The target was a LysR family regulatory helix-turn-helix protein from Paracidovorax cattleyae.

Target sequence: MASMYLPHLAYLRAVIEHGSFAAAARVCGVSQPAVSHGMRMLQARFDAPLLVREGRRRVPTELALRVAAESRPLAEGIEALVPGGQGRHPAAPGCCAPA

Starting nanobody, numbered sequentially rather than by an antibody scheme: QVQLQESGGGLVQAGGSLRLSCAASGSISSISRMDWDRQAPGKQRELVATIIGNVFIRYADSVKGRFTISRDNAKNTVYLQMNSLKPEDTAVYYCNARLYDIDDGPPDYWGQGTQVTVSS

Predicted starting complex, target first:
Amino acid sequence: MASMYLPHLAYLRAVIEHGSFAAAARVCGVSQPAVSHGMRMLQARFDAPLLVREGRRRVPTELALRVAAESRPLAEGIEALVPGGQGRHPAAPGCCAPA
Amino acid sequence: QVQLQESGGGLVQAGGSLRLSCAASGSISSISRMDWDRQAPGKQRELVATIIGNVFIRYADSVKGRFTISRDNAKNTVYLQMNSLKPEDTAVYYCNARLYDIDDGPPDYWGQGTQVTVSS
Repeated sequence: MASMYLPHLAYLRAVIEHGSFAAAARVCGVSQPAVSHGMRMLQARFDAPLLVREGRRRVPTELALRVAAESRPLAEGIEALVPGGQGRHPAAPGCCAPA
Repeated sequence: QVQLQESGGGLVQAGGSLRLSCAASGSISSISRMDWDRQAPGKQRELVATIIGNVFIRYADSVKGRFTISRDNAKNTVYLQMNSLKPEDTAVYYCNARLYDIDDGPPDYWGQGTQVTVSS
């Protein structure tokens, strides 16, 4: 399975936690188009929408929330193997790491 | 607009329990993010718990296993059940709501806060 799911899952978690593509991009240290592209790739993989329009706003779907929540233990497990521990490394805080 | 009112704070002995409520005026969708934050005297405000929808829930490490966030969409109310309280939990607790706007960023709404005091 290509690694694209892990980075794109991190973008999704950041969008869920921080509420917008712009905020997710800042936290992840990537461009907004990269976040948007990741969302399109995940939607294609799941063959289901991760975002829907609610009034004038786009909001996450219940599927998006479930994917973000279930991917979190995987990300935390991988990050726990990184030497140096959480929170002291300045790169990409909050995007891929546990609290 | 959304207005938030916290209630349920008070004085309690260590080991006790309190249940905080955050009632929202207006409609809050099940997708909106609701947080509980707290601020102790002389300290920075810290995130305590987050709930988005019915499935995305997160807690600060200091409260895991003792606090439970939940949501009653019919009453537009979010709850924080606080068990096994410690003096270190003494703080003003604030409710925060964020209405998602994936394109433009969500507006924030804050309550006025409710005092929780845990005596030893």

All structures and binding outcomes here were computed, and none was measured.

The first mutant made four changes in CDR3, R98L, Y100H, I102V and D104G, and was predicted to bind better than the start. Leu98 lay against target His18, where arginine had found no stable partner. His100 kept the tyrosine's hydrogen bond to the target Ile16 backbone and its packing among Ile16, Gly19, Val59 and Pro60, while its own backbone gained a bond to target Arg57. The shorter Val102 gave up target Val15, Val59 and Pro60 but kept its main-chain hydrogen bonds to target Phe21 and Arg58. Gly104 only grazed the target, and binder Asp101 gained a main-chain bond to target Gly19. The loop may have traded some packing for better backbone pairing. This mutant became the incumbent.

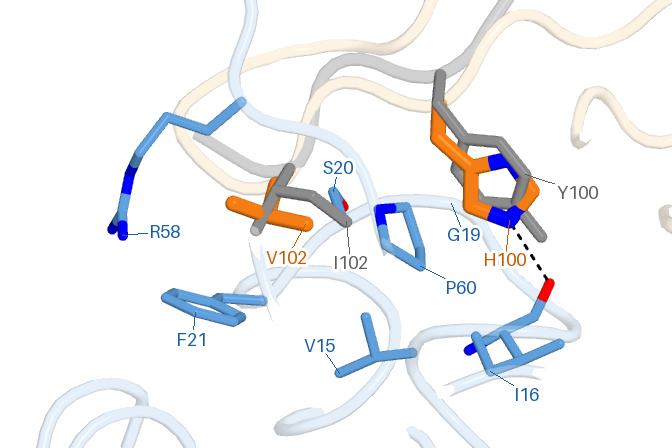
I102V and Y100H near target Ile16, Gly19, Phe21 and Arg58, with old side chains gray, new ones orange and target residues blue. Dashes in these pictures mark polar contacts in a single prediction; the discussion ignores those that don't recur across predictions.

Adding I31H in CDR1 and D108E in CDR3 gave a design that was superior by the score. Ile31 had rested on target Val59, Pro60 and Leu65, whereas His31 met Leu65 and Glu62, an acidic neighbor that may suit a polar ring. Position 108 stayed clear of the target. Binder Ile52 also reached target Glu17, and binder Arg58 formed a salt bridge with target Glu76. Neither change could be credited alone, and both were carried forward.

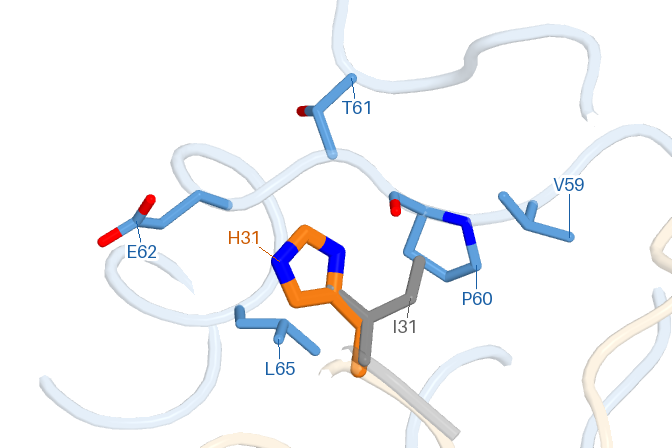
I31H beside target Val59, Pro60, Glu62 and Leu65.

With V55M and F56Y in CDR2, the nanobody was predicted to bind about as well as the incumbent. Met55 stayed on target Leu65 and exchanged Ala69 for Arg66. Tyr56 kept the ring against target Glu17, Ala68 and Ala69 and added hydrogen bonds to Glu17 and Arg72. Elsewhere, binder Ser29 bonded to target Glu54, while binder Leu99 left target Arg57. The new bonds may only have repaid the cost of displacing water. Neither change was kept.

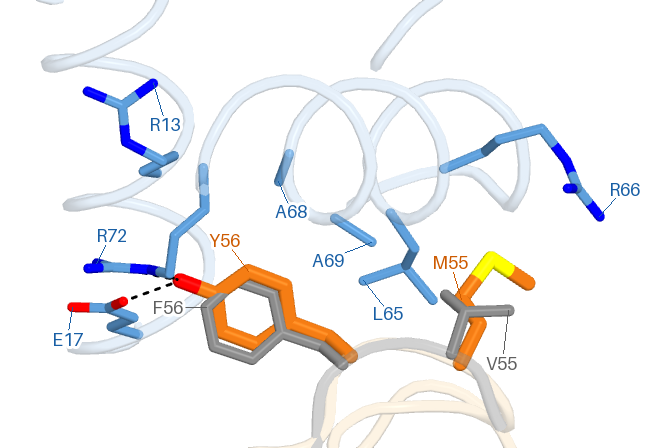
F56Y and V55M with target Glu17, Leu65, Arg66 and Arg72.

The mutant combining G53W, H100W, V102D and D103Q was expected to be a far weaker binder. It could not be placed reliably on the target, so only the old contacts offered clues. Tryptophan may have been too large for the site of binder His100, and Asp102 brought a charge to where valine had met the hydrophobic target residues Phe21 and Leu51. Gln103 could not retain the salt bridge to target Arg58, and Trp53 added bulk to CDR2 near target Leu65.

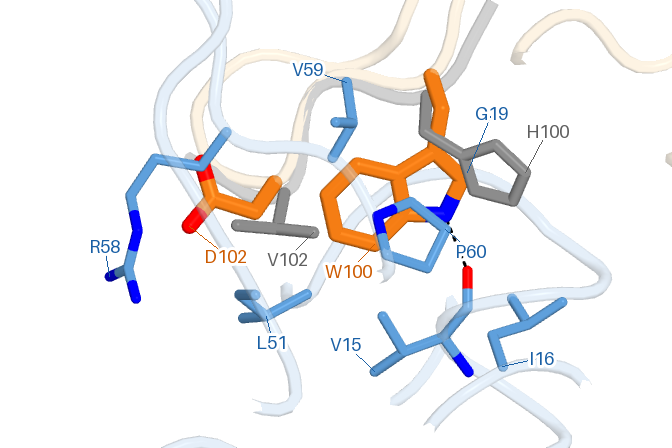
H100W and V102D among target Ile16, Leu51, Arg58 and Pro60.

R33H in CDR1 and F56W in CDR2 together were far inferior by the score, with no dependable model of the complex. Binder Arg33 had hydrogen-bonded to the backbone of target Glu17, which the shorter histidine might not reach. Binder Phe56 had lain against target Ala68 and Ala69 on a helix, where a larger indole might not fit. Either change could have been responsible.

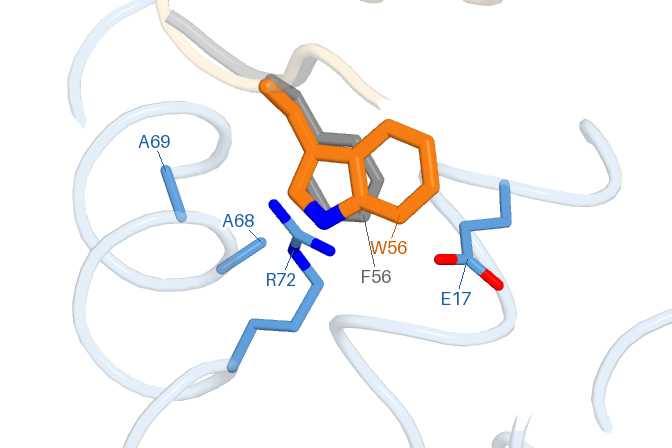
F56W overlaid on the incumbent's pose, near target Glu17, Ala68, Ala69 and Arg72.

A mutant carrying R33Y, G53L, G104L and P106I was predicted to bind much worse, and its position on the target was uncertain. It removed the arginine that had bonded to target Glu17 and the proline that had covered target Gly19 and Ser20. It also put leucines in place of glycines that had skimmed target Leu65 and Ser20. Glycine allows close approaches and unusual backbone angles, so crowding or distorted loops were plausible causes.

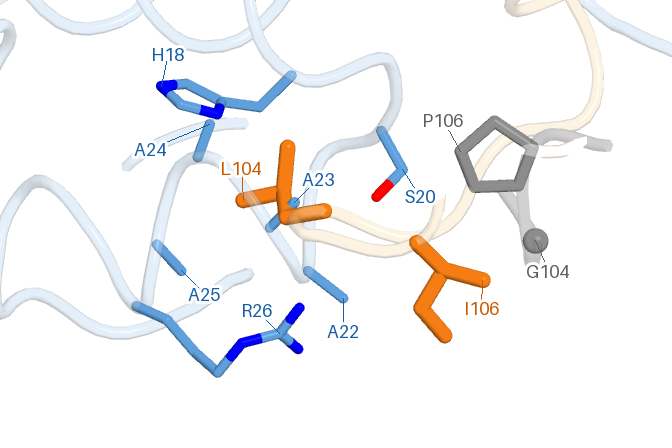
G104L and P106I on the incumbent's pose, near target His18, Ser20 and Ala22.

S29V in CDR1 with G105P in CDR3 was expected to give a stronger binder. Ser29 had only brushed target Glu54, and neither new residue made a lasting contact. Binder His31 moved from target Glu62 and Leu65 to Glu54 and Val59, binder Val55 gained target Arg66, and binder Ile52 lost target Glu17. These shifts did not clearly explain the gain, although proline may have stiffened CDR3 in a useful shape. Both changes joined the incumbent.

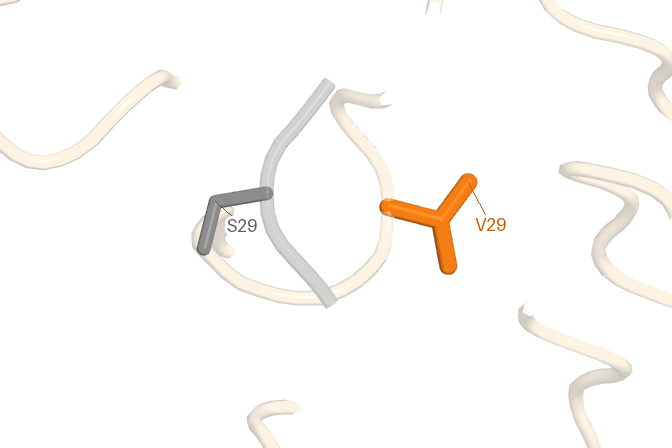
S29V, with the old binder laid onto the new pose and no target residue close enough to draw.

The changes R58Y, L99A, G104E and P106S made a mutant that was inferior by the score. In CDR2, binder Arg58 had sat near the like charge of target Arg72, and tyrosine removed that pairing but found no partner. Ala99 lost most of leucine's contact with target Arg57, and Glu104 remained at the fringe of target Ser20. Ser106 bonded to the backbone of target Gly19 but no longer covered Ser20. Lost packing and a looser CDR3 may have outweighed any electrostatic relief, and the incumbent stayed.

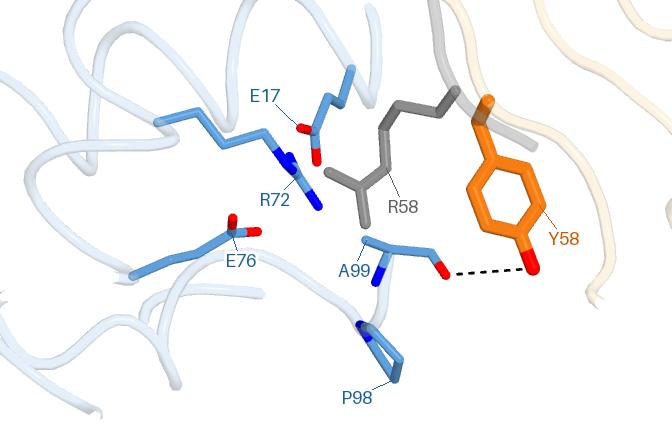
Binder change R58Y near target Glu17, Arg72 and Glu76.

Changing CDR3 by L98Q, H100S, D103Y and P106Q produced a nanobody predicted to bind far worse. No trustworthy complex emerged. Serine was probably too small to fill the space of binder His100 between target Ile16 and Pro60, and Tyr103 lacked the charge that had paired with target Arg58. Flexible, polar glutamines also replaced the nonpolar residues that had rested on target His18, Gly19 and Ser20.

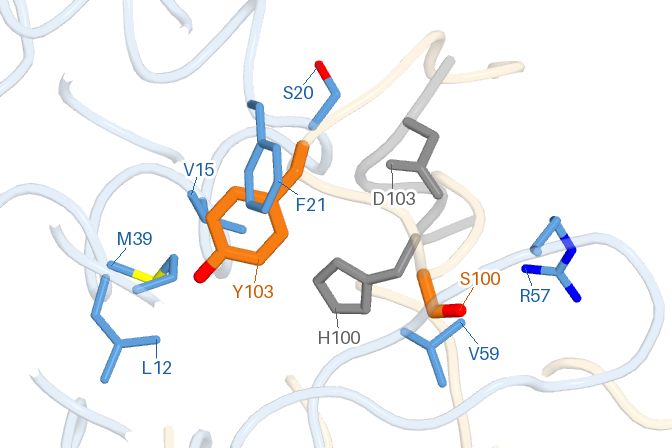
H100S and D103Y on the incumbent's pose, with target Phe21, Arg57 and Val59.

The mutant with R33H, V55A, L98N and L99F was expected to be a much weaker binder, and its docking was unresolved. All three loops were affected. His33 put the bond to target Glu17 at risk, and Ala55 offered less surface to target Leu65, Arg66 and Ala69. Asn98 was more polar, and Phe99 bulkier, than the leucines that had met target His18 and Arg57. Their separate effects could not be told apart.

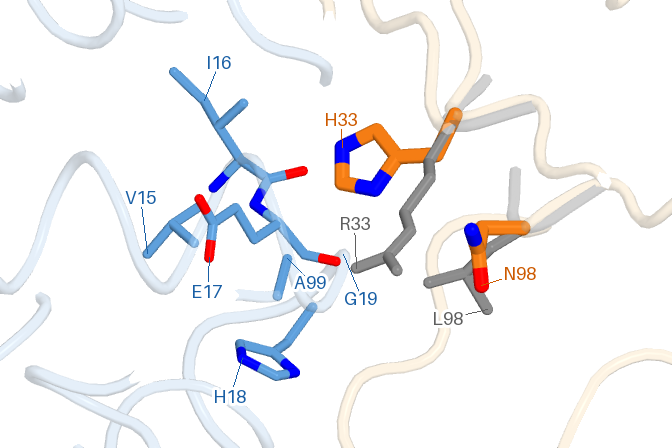
R33H and L98N on the incumbent's pose, beside target Glu17, His18 and Gly19.

L98M and L99V in CDR3 left the design about level with the incumbent by the score. Met98 held on to target His18 and extended to Gly19, while Val99 still leaned on target Arg57. Both positions thus seemed to tolerate another aliphatic side chain that preserved the packing. The leucines were retained.

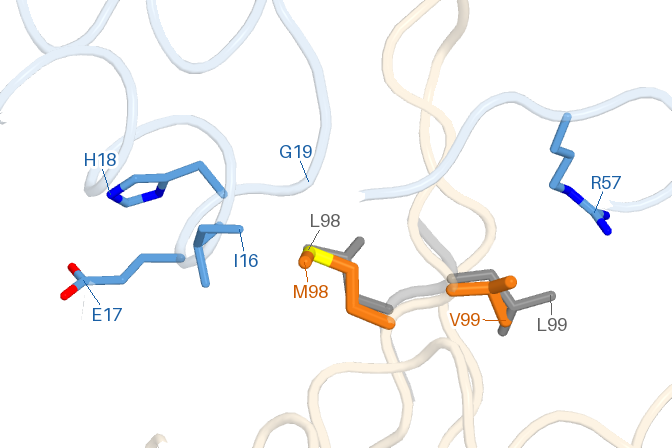
L98M and L99V next to target His18, Gly19 and Arg57.

The CDR3 mutant L98A, H100F, V102T and D103N was far inferior by the score. Ala98 no longer reached target His18. Phe100 occupied the histidine's site, but its ring could not donate a hydrogen bond to target Ile16, and the backbone bond to target Arg57 also went. Thr102 lost target Leu51 and the main-chain pairing with Phe21 and Arg58, while Asn103 lost the salt bridge. New contacts, including a salt bridge from binder Asp101 to target Arg57, apparently could not compensate.

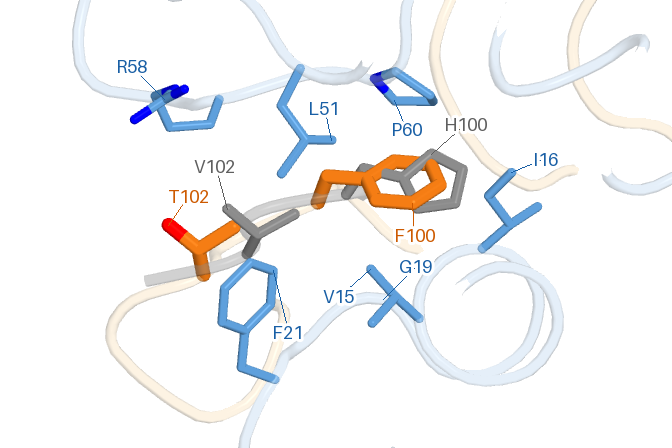
H100F and V102T among target Ile16, Phe21, Leu51 and Arg58.

With R33A, I52Y, R58H and P106V, the design was predicted to bind much worse and had no convincing placement. Ala33 had no side-chain donor for the backbone of target Glu17, and Tyr52 may have crowded the spot where the CDR2 isoleucine met target Ile16. Val106 removed the proline ring from target Gly19 and Ser20. Any benefit from reducing the binder's charge near target Arg72 was hidden.

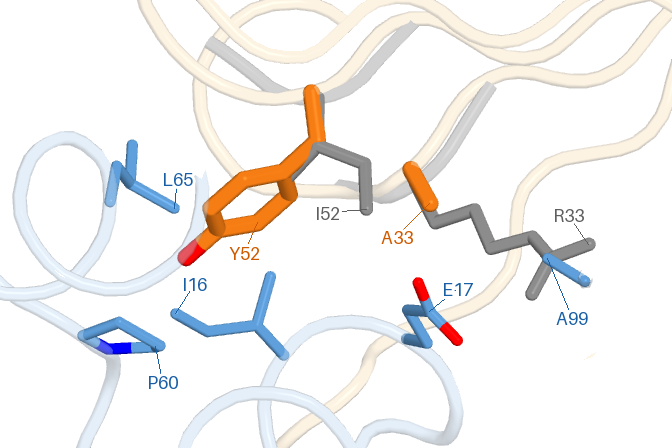
I52Y and R33A on the incumbent's pose, near target Ile16, Glu17 and Leu65.

R33L, V55G, F56V and D101E were together expected to make a far weaker binder. The bound arrangement was too uncertain to read. Binder Val55 and Phe56 had covered the target helix from Leu65 to Ala69, and shrinking both probably stripped away much of that packing. Leucine could not replace the hydrogen bond of binder Arg33, and Glu101 lengthened a side chain that had lain along target Arg57.

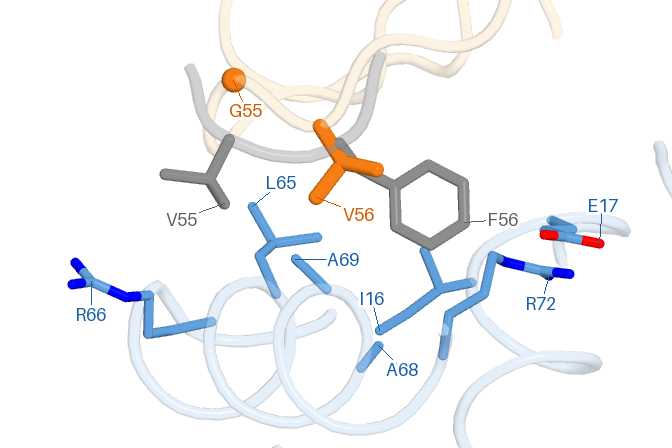
F56V and V55G on the incumbent's pose, facing target Leu65, Ala68 and Ala69.

The CDR3 pair L99I and D101E was predicted to bind worse. Both residues still touched target Arg57, and Glu101 kept the main-chain bond to target Gly19 while adding a bond to the backbone of target Arg58. Farther away, binder His31 exchanged target Glu54 for Leu65, and binder Val55 and Phe56 lost target Arg66 and Ile16, respectively. The local contacts did not explain the decline, though the other loops may have been seated less well.

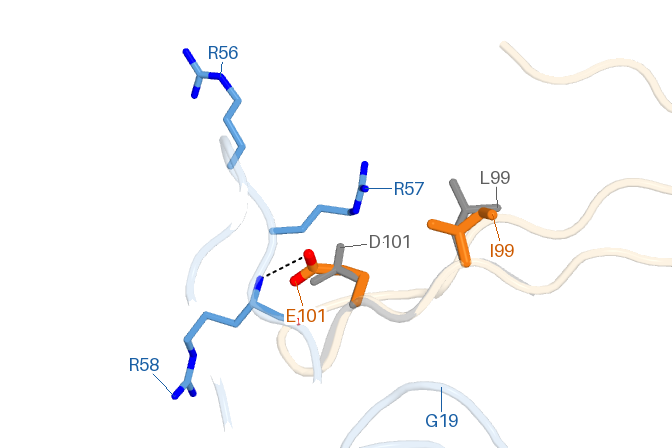
D101E and L99I beside target Gly19, Arg57 and Arg58.

H100Y and G104D restored two starting residues in CDR3, and the mutant was far inferior to the incumbent by the score. Tyr100 kept the packing and the bond to target Ile16 but lost the backbone bond to target Arg57. Asp104 drew away from target Ser20, and binder Leu98 came off target His18. This suggested that His100, Gly104 or both helped seat the loop, although the pair was not separated.

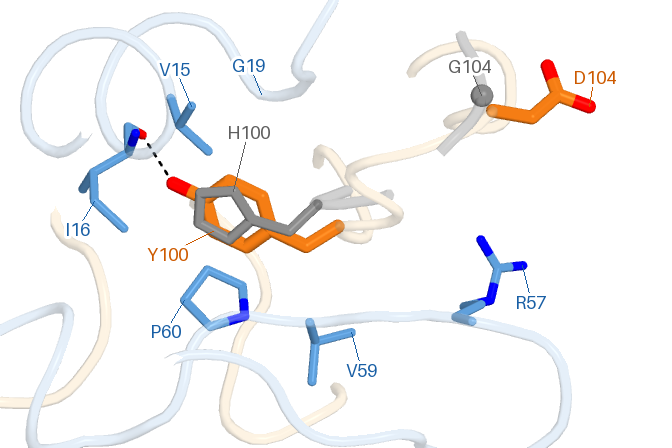
H100Y and G104D, with target Ile16, Gly19, Arg57 and Pro60.

A mutant bearing D103T and G104W in CDR3 was expected to be a much weaker binder and yielded no credible complex. Threonine removed the negative charge that had paired with target Arg58, while tryptophan put a large ring where glycine had passed close to target Ser20. The lost charge, crowding or loop strain could each have contributed.

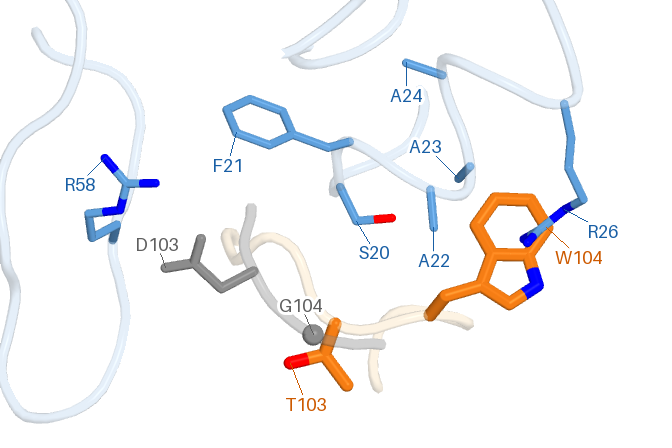
G104W and D103T on the incumbent's pose, near target Ser20, Phe21 and Arg58.

The best design overall carried S29V, I31H, R98L, Y100H, I102V, D104G, G105P and D108E, and was predicted to bind far better than the start, with a confidently modelled interface.

Final sequence: QVQLQESGGGLVQAGGSLRLSCAASGSIVSHSRMDWDRQAPGKQRELVATIIGNVFIRYADSVKGRFTISRDNAKNTVYLQMNSLKPEDTAVYYCNALLHDVDGPPPEYWGQGTQVTVSS

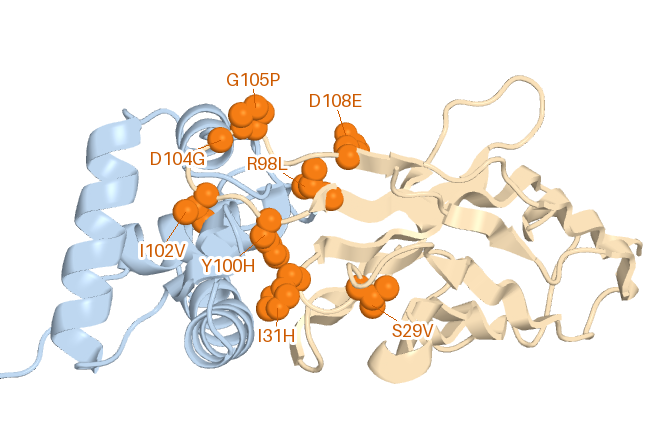
The final complex, with the target pale blue, the binder pale orange and side chains that differ from the start as orange spheres.

The predictions favored a CDR3 that hydrogen-bonded to the target backbone around Ile16, Gly19, Phe21 and Arg58. On the binder, that meant histidine at 100, aspartate at 101, a compact hydrophobic residue at 102 and an acid at 103 facing target Arg58, followed by Gly104, Pro105 and Pro106. Medium aliphatic side chains suited binder positions 98 and 99, against target His18 and Arg57. In the other loops, the favored design had His31 against target Glu54 and Val59, Arg33 reaching the target Glu17 backbone, and hydrophobic residues at 52 and 55 with phenylalanine or tyrosine at 56 covering the target helices.

The predictions disfavored mutants that replaced binder Arg33, neutralized Asp103, put a polar residue at 102, or enlarged Gly53 or Gly104. Because those changes always came with others, their individual costs remained inferences.